Tuning a nanobody against a PIN-like protein

Target, a DUF5615 family PIN-like protein from Cytophagales: MKLLLDANLSYRLVKKLSDTFPDCLHVTRTGLPVPADDSMIWQWAKRNDYLIVTNDDDFYNLANLFGFPPNVVLLRMGNQSSSGVV

Starting binder, a nanobody numbered sequentially along its chain: QVQLQESGGGLVQAGGSLRLSCAASGNVPIFLLSGWYRQAPGKERELVASIVIIGITNYADSVKGRFTISRDNAKNTVYLQMNSLKPEDTAVYYCAAASAGIVDIGGYSEKDYNYWGQGTQVTVSS

Folding the sequences together gives this model.
């Protein structure tokens, strides 16, 4: 499973996902600008067949505008506790 | 066509344990979200447990500490280990999955699941 990890994820979560999913890629390793526009991230993930993992709910707007794929795991809401992941 | 099939239901005494399995068959997509729902007679169907593809789990307050959801990606199977069962856990248990979209860990609902099993009866006697 190819996971594209957004810049705003906690260090603990990034480490756990990288240890669990060897094909993880942090958004800073894509060659996109830092910071990258969310639309660039969306199109890059679509083109490269990545699932986006993010805290940023602006991805709802991108889904409405561009449609799926890519698929998204959004972590922003009331489940921000690291205990559910750890 | 994807089908979800539950197994492992049955009759058990209070304090006992059961393990439910949900196997997927057909042209199985990658599931972003898998879950167990239950419905007791005369009640609305409620979430019991869910697991996101990246390993994040969520549980109803009434089952926390007693139930554990897990996933075997190699077998396309989701499990619900139910320990310390109570008569209040008596219900039909349904597995469900979602294969596309946004999985919002704080805000997803029953409507976000694209696939549903037929259900398995769990009966806990006192």
């Amino acid at each position: 499973m190819k996971l594209l990890l957004d810049a705003n994820l906690s260090y603990r979560l990034v480490k756990k996902l990288s240890d669990t999913f060897p094909d993880c890629l942090h958004v800073t390793r894509t060659g996109l600008p830092v910071p990258a526009d969310d639309s660039m991230i969306w199109q890059w993930a679509k083109r490269n067949d990545y699932l986006i993992v993010t805290n940023d709910d602006d991805f709802y707007n991108l889904a409405n505008l561009f449609g799926f794929p890519p698929n998204v795991v959004l972590l922003r809401m009331g489940n921000q506790s690291s205990s559910g992941v750890v | 066509q994807v089908q979800l099939q539950e197994s492992g239901g049955g009759l058990v005494q209070a304090g006992g344990s059961l393990r439910l399995s949900c196997a997927a068959s057909g042209n199985v997509p990658i599931f972003l979200l898998s879950g167990w729902y239950r419905q007791a007679p005369g009640k609305e169907r409620e979430l019991v447990a869910s697991i996101v593809i990246i390993g994040i789990t969520n549980y109803a307050d009434s089952v926390k500490g007693r139930f554990t959801i897990s996933r075997d990606n190699a077998k396309n199977t989701v499990y619900l280990q139910m320990n310390s069962l109570k008569p209040e856990d008596t219900a039909v248990y349904y597995c469900a999955a979602a294969s596309a979209g946004i999985v919002d860990i704080g805000g997803y609902s029953e409507k976000d699941y694209n696939y549903w099993g037929q259900g398995t009866q769990v009966t806990v006697s006192s």

The site combines a greasy patch with an exposed strand of the target. From the binder's CDR2 loop, Ile54 rests against the target's Leu3, Leu17, Val53 and Val73. Binder residues 101 to 105, in CDR3, form backbone hydrogen bonds along target residues Asn71 to Leu74, while the binder's Ile102 nestles among the target's Tyr60, Phe68 and Val72.

Every structure and change in binding here is computed, not measured. Each candidate is built from and compared with the parent, the best design up to that point. Swaps are always in the binder.

1. Say we put leucine in place of Ser99. Gain, loss, or no real change in binding? Prediction: no real change. Serine only grazes the target's Asn71, and so does leucine, so the larger greasy side chain apparently finds nothing to bury itself against. The starting design stays the parent.

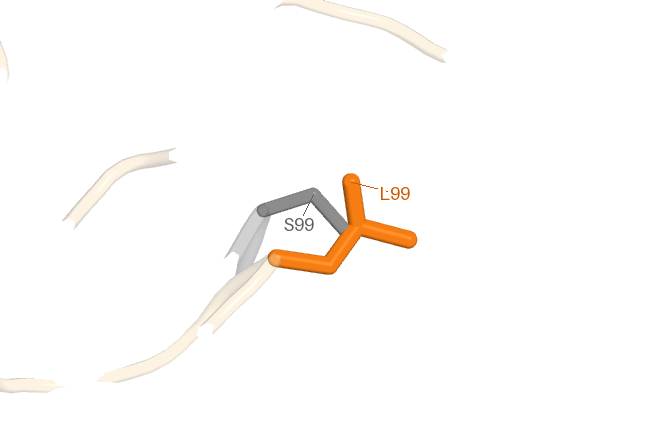
Leucine in place of Ser99, with the old side chain gray and the new one orange; target residues are blue in these close-ups, though none is near enough to appear here. Each close-up shows one of several predicted models, with close polar atoms joined by dashes; the discussion ignores those that don't recur across predictions.

2. With lysine in place of Ile53, leucine in place of Ile56 and leucine in place of Gly101, is binding tightened or loosened? Prediction: greatly loosened, by the look of it. In the parent, Ile53 leans on the target's Met1, Ile56 brushes its Leu75, and Gly101 bonds to its Asn71 and Val72. The candidate has no reliable bound position and is dropped. A charge on a greasy contact or crowding beside the strand could be responsible, but the swaps cannot be separated.

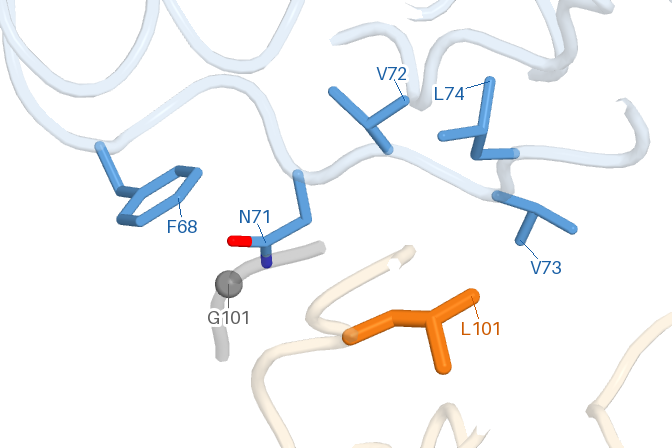
Leucine in place of Gly101, laid onto the parent's pose beside the target's Phe68 and Asn71 to Leu74.

3. If I may ask, do asparagine in place of Gly101 and valine in place of Gly107 reduce the binder's hold? Prediction: no, the hold is about the same. Asparagine keeps the backbone pairing with the target's Val72, still hydrogen-bonds to Asn71 and also reaches Phe68. Position 107 makes no lasting contact either way. The parent stays, but position 101 can evidently accept a side chain.

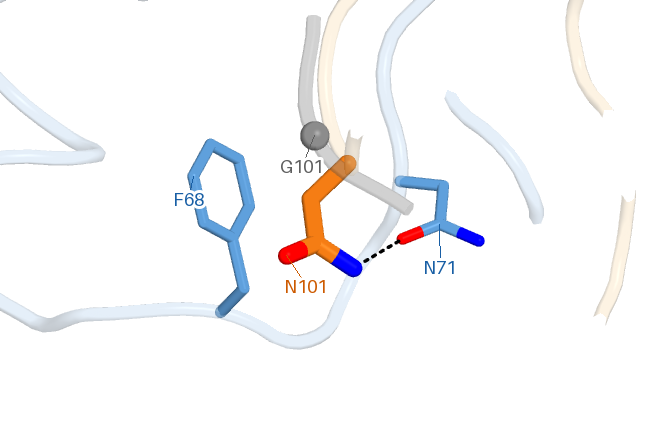
Asparagine in place of Gly101, near the target's Phe68 and Asn71.

4. Suppose we engineer in histidine in place of Leu32, asparagine in place of Ile102 and phenylalanine in place of Val103. Gain, loss, or no real change? Prediction: a large loss. The parent's Leu32 lies against the target's Asn71, Ile102 sits among its aromatic rings, and Val103 pairs with its strand. No convincing complex emerges, and the candidate is discarded. Polar asparagine in those greasy surroundings is a plausible cause, though untested alone.

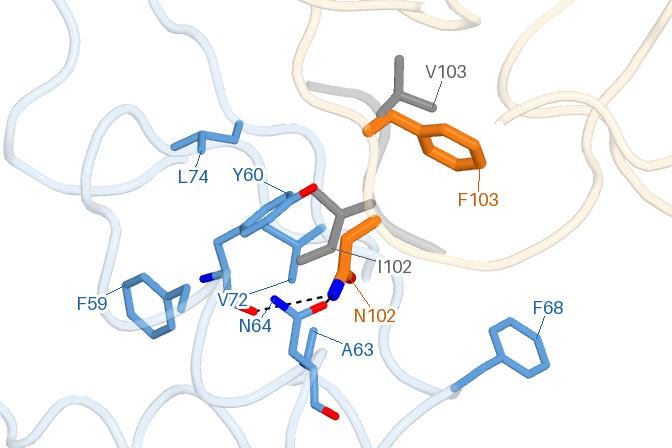
Asparagine in place of Ile102 and phenylalanine in place of Val103, with target residues including Tyr60, Phe68, Val72 and Leu74.

5. With valine in place of Ile54, does binding tighten or loosen? Prediction: it seems to loosen. Isoleucine reaches the target's Leu3, Leu17, Val53 and Val73, whereas the valine version settles into no dependable position. Valine is one carbon shorter and probably underfills the patch. Isoleucine stays.

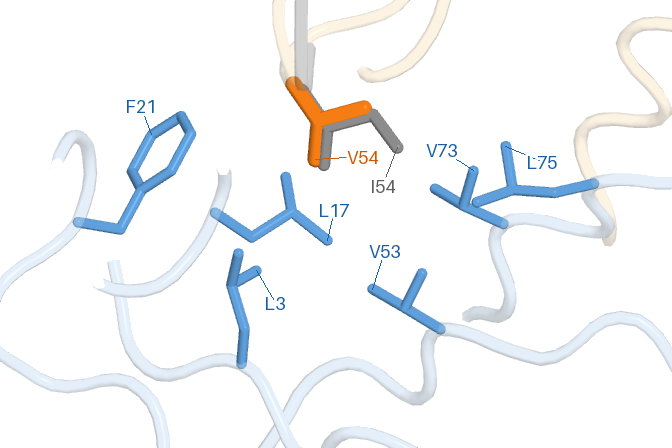
Valine in place of Ile54, facing the target's Leu3, Leu17, Phe21, Val53 and Val73.

6. Does leucine in place of Ile54 reduce how well the binder holds on? Prediction: yes, the hold is reduced. Leucine keeps the target's Leu17, Val53 and Val73 but trades Leu3 for Phe21. It matches isoleucine in size and branches at a different carbon, which suggests that shape matters here as well as greasiness. The parent is unchanged.

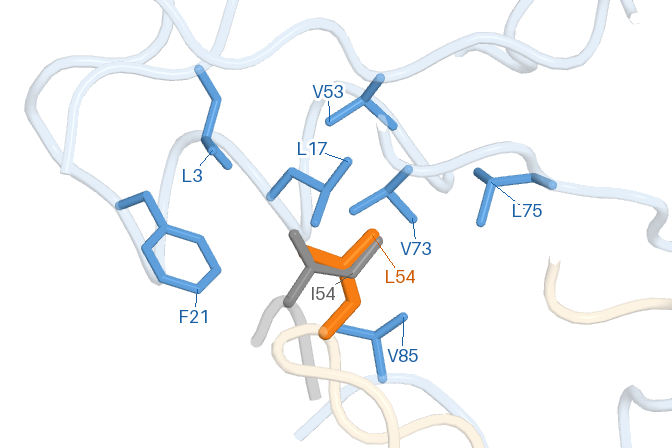
Leucine in place of Ile54, among the target's Leu3, Leu17, Phe21, Val53 and Val73.

7. Say we introduce tyrosine in place of Ile54 and alanine in place of Gly101. Gain, loss, or no real change? Prediction: a large loss. Neither the greasy contacts of position 54 nor the strand bonds of position 101 can be placed with confidence, and the candidate is set aside. Since position 101 tolerates asparagine and position 54 resists even subtle swaps, the bulky tyrosine is the likelier culprit.

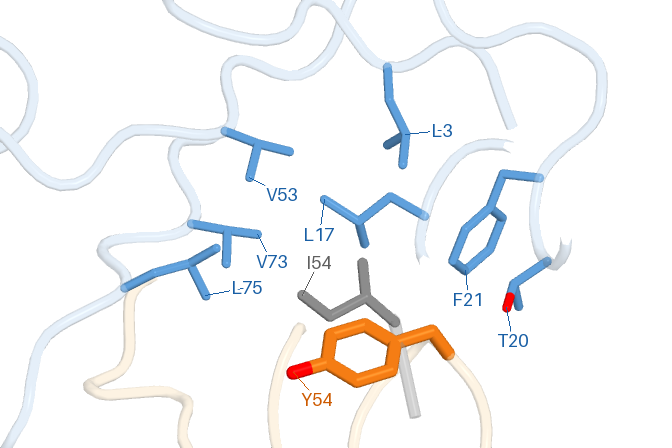
Tyrosine in place of Ile54, with the target's Leu3, Leu17, Phe21 and Val73.

8. With threonine in place of Ile105, is binding tightened or loosened? Prediction: tightened, by the look of it. Like isoleucine, threonine pairs its backbone with the target's Leu74 and rests on Leu75. It also adds hydrogen bonds to the backbone of Leu74 and Arg76. Threonine keeps the branched shape while offering a hydroxyl to exposed backbone, which likely explains the gain. Elsewhere, the binder's Ile54 now meets the target's Phe21. This candidate becomes the parent.

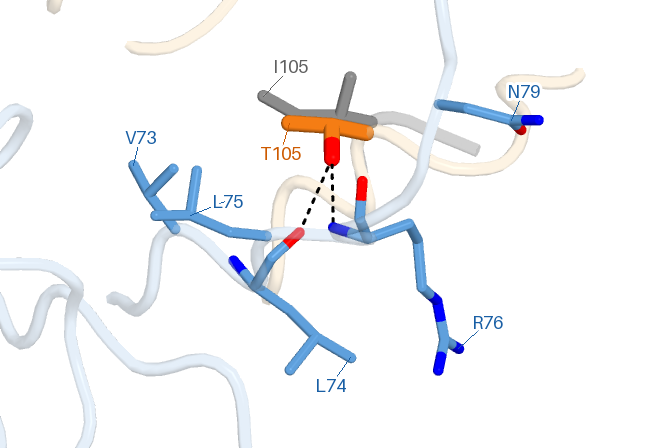
Threonine in place of Ile105, alongside the target's Leu74, Leu75 and Arg76.

9. Might valine in place of Ile51, threonine in place of Asp104 and phenylalanine in place of Gly106 reduce the hold? Prediction: yes, it weakens. The parent's Asp104 hydrogen-bonds to the target's Tyr60 and forms a salt bridge with Arg76. Threonine merely rests against Leu74 and Arg76, phenylalanine adds contact with Arg76 and Gln80, and position 51 stays off the interface. The binder's Thr105 also loses its side-chain bond to the target's Leu74. The new packing seems not to repay the lost polar bonds, and the parent stays.

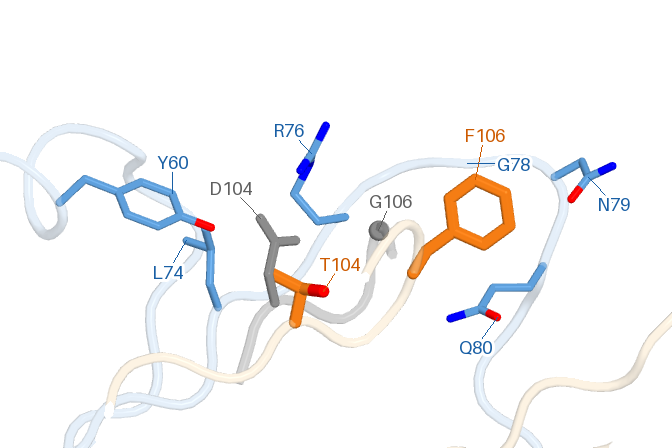
Threonine in place of Asp104 and phenylalanine in place of Gly106, near the target's Tyr60, Leu74, Arg76 and Gln80.

10. Say we build in alanine in place of Gly55, asparagine in place of Ser99 and aspartate in place of Gly106. Gain, loss, or no real change? Prediction: a large loss. Position 55 gives up its faint touch on the target's Gly84 to Val86, and position 99 still only skims Asn71. Aspartate meets the target's Arg76 without forming a salt bridge, while the binder's Asp104 loses its packing against Tyr60. These modest shifts do not explain so large a drop. Nothing is kept.

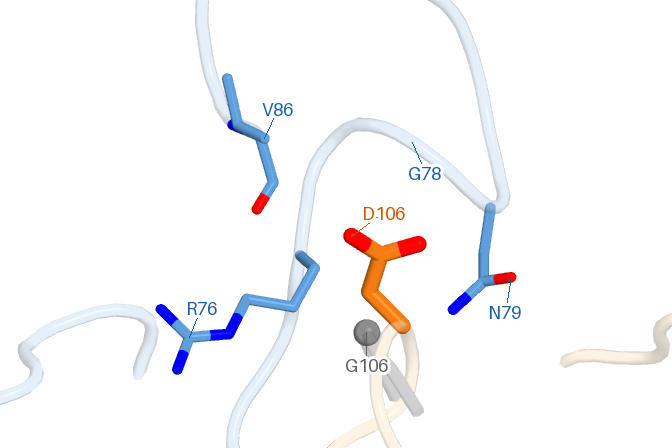
Aspartate in place of Gly106, near the target's Arg76, Gly78, Asn79 and Val86.

11. With valine in place of Ile53 and arginine in place of Ala100, is binding tightened or loosened? Prediction: tightened, it appears. Position 53 goes from resting on the target's Met1 to lightly brushing Met1, Phe21, Leu51 and Val73. Alanine hardly reaches the target's Asn71, whereas arginine lies against Phe68, as its long chain and flat tip suit an aromatic ring. The backbone of the binder's Ser99 also gains a hydrogen bond to Asn71. Either swap could be responsible, and both pass into the new parent.

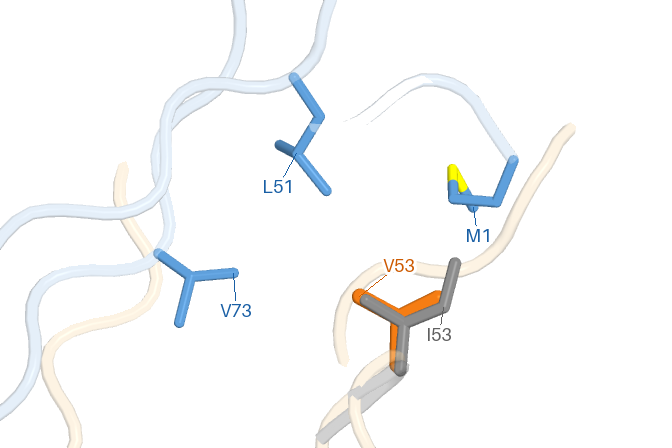
Valine in place of Ile53, beside the target's Met1, Leu51 and Val73.

12. Do threonine in place of Ser99, threonine in place of Asp104 and leucine in place of Gly106 reduce the hold? Prediction: yes, the hold is reduced. Position 99 loses its bond to the target's Asn71, and position 104 exchanges Tyr60 and Arg76 for contact with Leu74. Leucine settles against Arg76, which glycine only grazes, but the binder's Arg100 leaves the target's Phe68. The lost polar bonds may again outweigh the packing, and the parent stays.

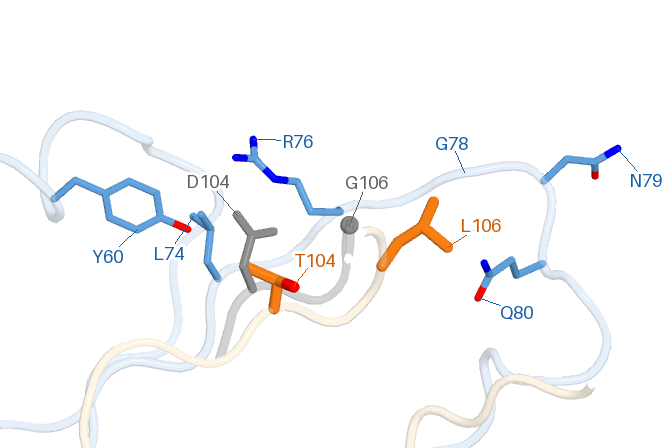
Threonine in place of Asp104 and leucine in place of Gly106, with the target's Tyr60, Leu74, Arg76 and Gln80.

13. Suppose we make just two swaps, threonine in place of Asp104 and leucine in place of Gly106. Gain, loss, or no real change? Prediction: a loss. Leucine reaches the target's Arg76 and Gln80, but position 104 again forfeits its hydrogen bond and salt bridge, and the binder's Thr105 loses its side-chain bond to the target's Leu74. The pair is unfavorable even with Ser99 left alone, so the parent remains.

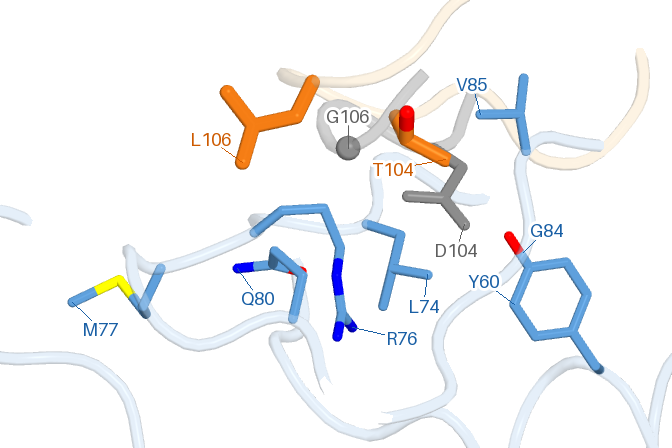
Threonine in place of Asp104 and leucine in place of Gly106, near the target's Tyr60, Leu74, Arg76 and Gln80.

14. With valine in place of Ile54 and serine in place of Asp104, does binding tighten or loosen? Prediction: it loosens greatly. Valine keeps the target's Leu17 and Phe21 but loses Leu3, Val73 and a backbone bond that the parent makes to Val86. Serine scarcely reaches the target's Leu74 and Arg76, and aspartate's polar bonds are gone. Weakening both loops at once probably accounts for the size of the drop. The candidate is dropped.

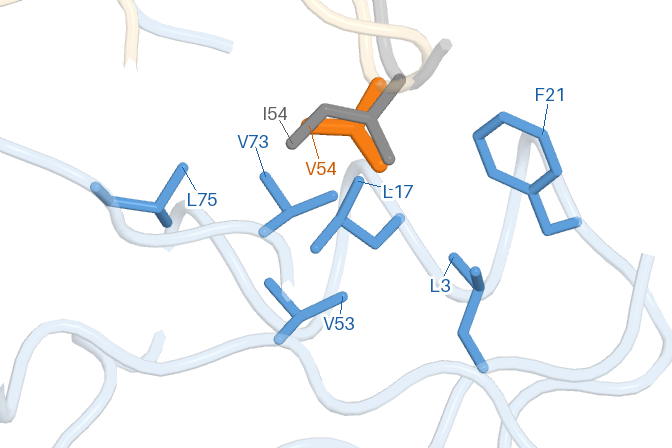
Valine in place of Ile54, opposite the target's Leu3, Leu17, Phe21 and Val73.

15. Does threonine in place of Asp104, on its own, reduce the hold? Prediction: yes, the hold is reduced. Threonine touches the target's Leu74 but replaces neither the Tyr60 hydrogen bond nor the Arg76 salt bridge. The binder's Ser99 and Thr105 each lose a hydrogen bond too. This isolates the swap as costly in this parent, plausibly through the missing carboxylate. The parent stays.

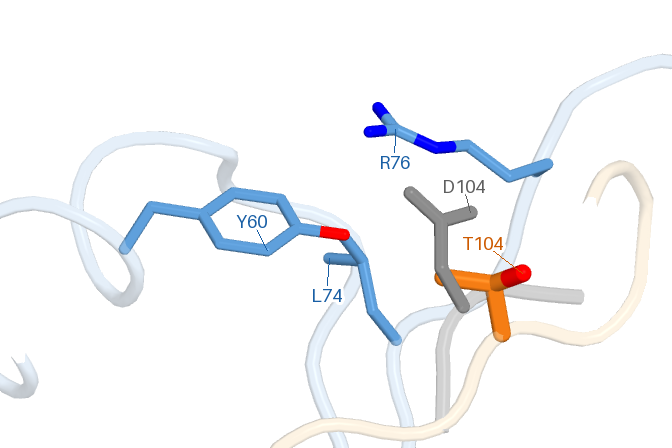
Threonine in place of Asp104, with the target's Tyr60, Leu74 and Arg76.

16. Say we engineer in threonine in place of Asp104, leucine in place of Gly106 and aspartate in place of Tyr108. Gain, loss, or no real change? Prediction: a gain. Threonine gives up aspartate's polar bonds and rests on the target's Leu74 and Arg76, while leucine also lies against Arg76. The binder's Arg100 leaves the target's Phe68. Only Asp108 distinguishes this from candidate 13, so it tips the balance in this combination. Yet neither tyrosine nor aspartate there touches the target consistently, and the contacts do not explain the reversal. An effect on loop shape or charge is possible. All three swaps are kept.

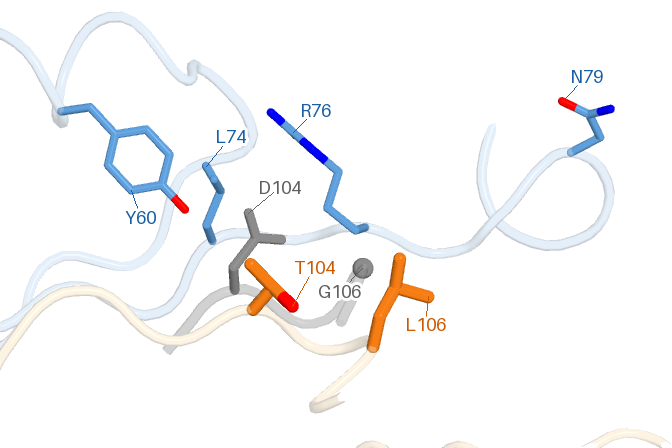
Threonine in place of Asp104 and leucine in place of Gly106, beside the target's Tyr60, Leu74, Arg76 and Asn79.

Candidate 16 is the best overall, carrying Val53, Arg100, Thr104, Thr105, Leu106 and Asp108. Its interface is modelled with confidence, and it is predicted to bind far better than the starting nanobody.

Final binder: QVQLQESGGGLVQAGGSLRLSCAASGNVPIFLLSGWYRQAPGKERELVASIVVIGITNYADSVKGRFTISRDNAKNTVYLQMNSLKPEDTAVYYCAAASRGIVTTLGDSEKDYNYWGQGTQVTVSS

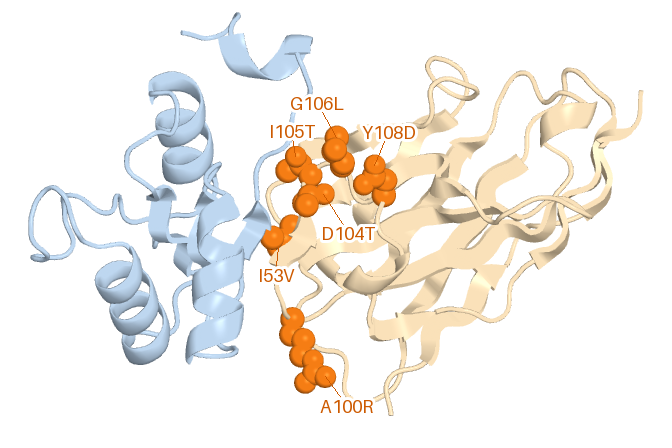
The whole final complex, with the target pale blue, the binder pale orange and the side chains that differ from the start as orange spheres.

For this target, the predictions favor a CDR3 backbone paired along the target's Val72 to Leu74, flanked by greasy contacts. Binder position 54 prefers isoleucine against the target's Leu3, Leu17 and Phe21. Ile102, against the target's Tyr60 and Phe68, is worth keeping greasy, though it is never varied alone. Position 105 favors threonine, whose hydroxyl can reach the target's backbone at Arg76. Val53 and Arg100 are supported only as a pair.

Binder position 104 depends on its neighbors: aspartate, bonding to the target's Tyr60 and Arg76, is favored except when threonine comes with both Leu106 and Asp108. The predictions argue against removing that aspartate in isolation, against shortening or reshaping Ile54, and against assuming that extra contact around Arg76 is enough to improve a design.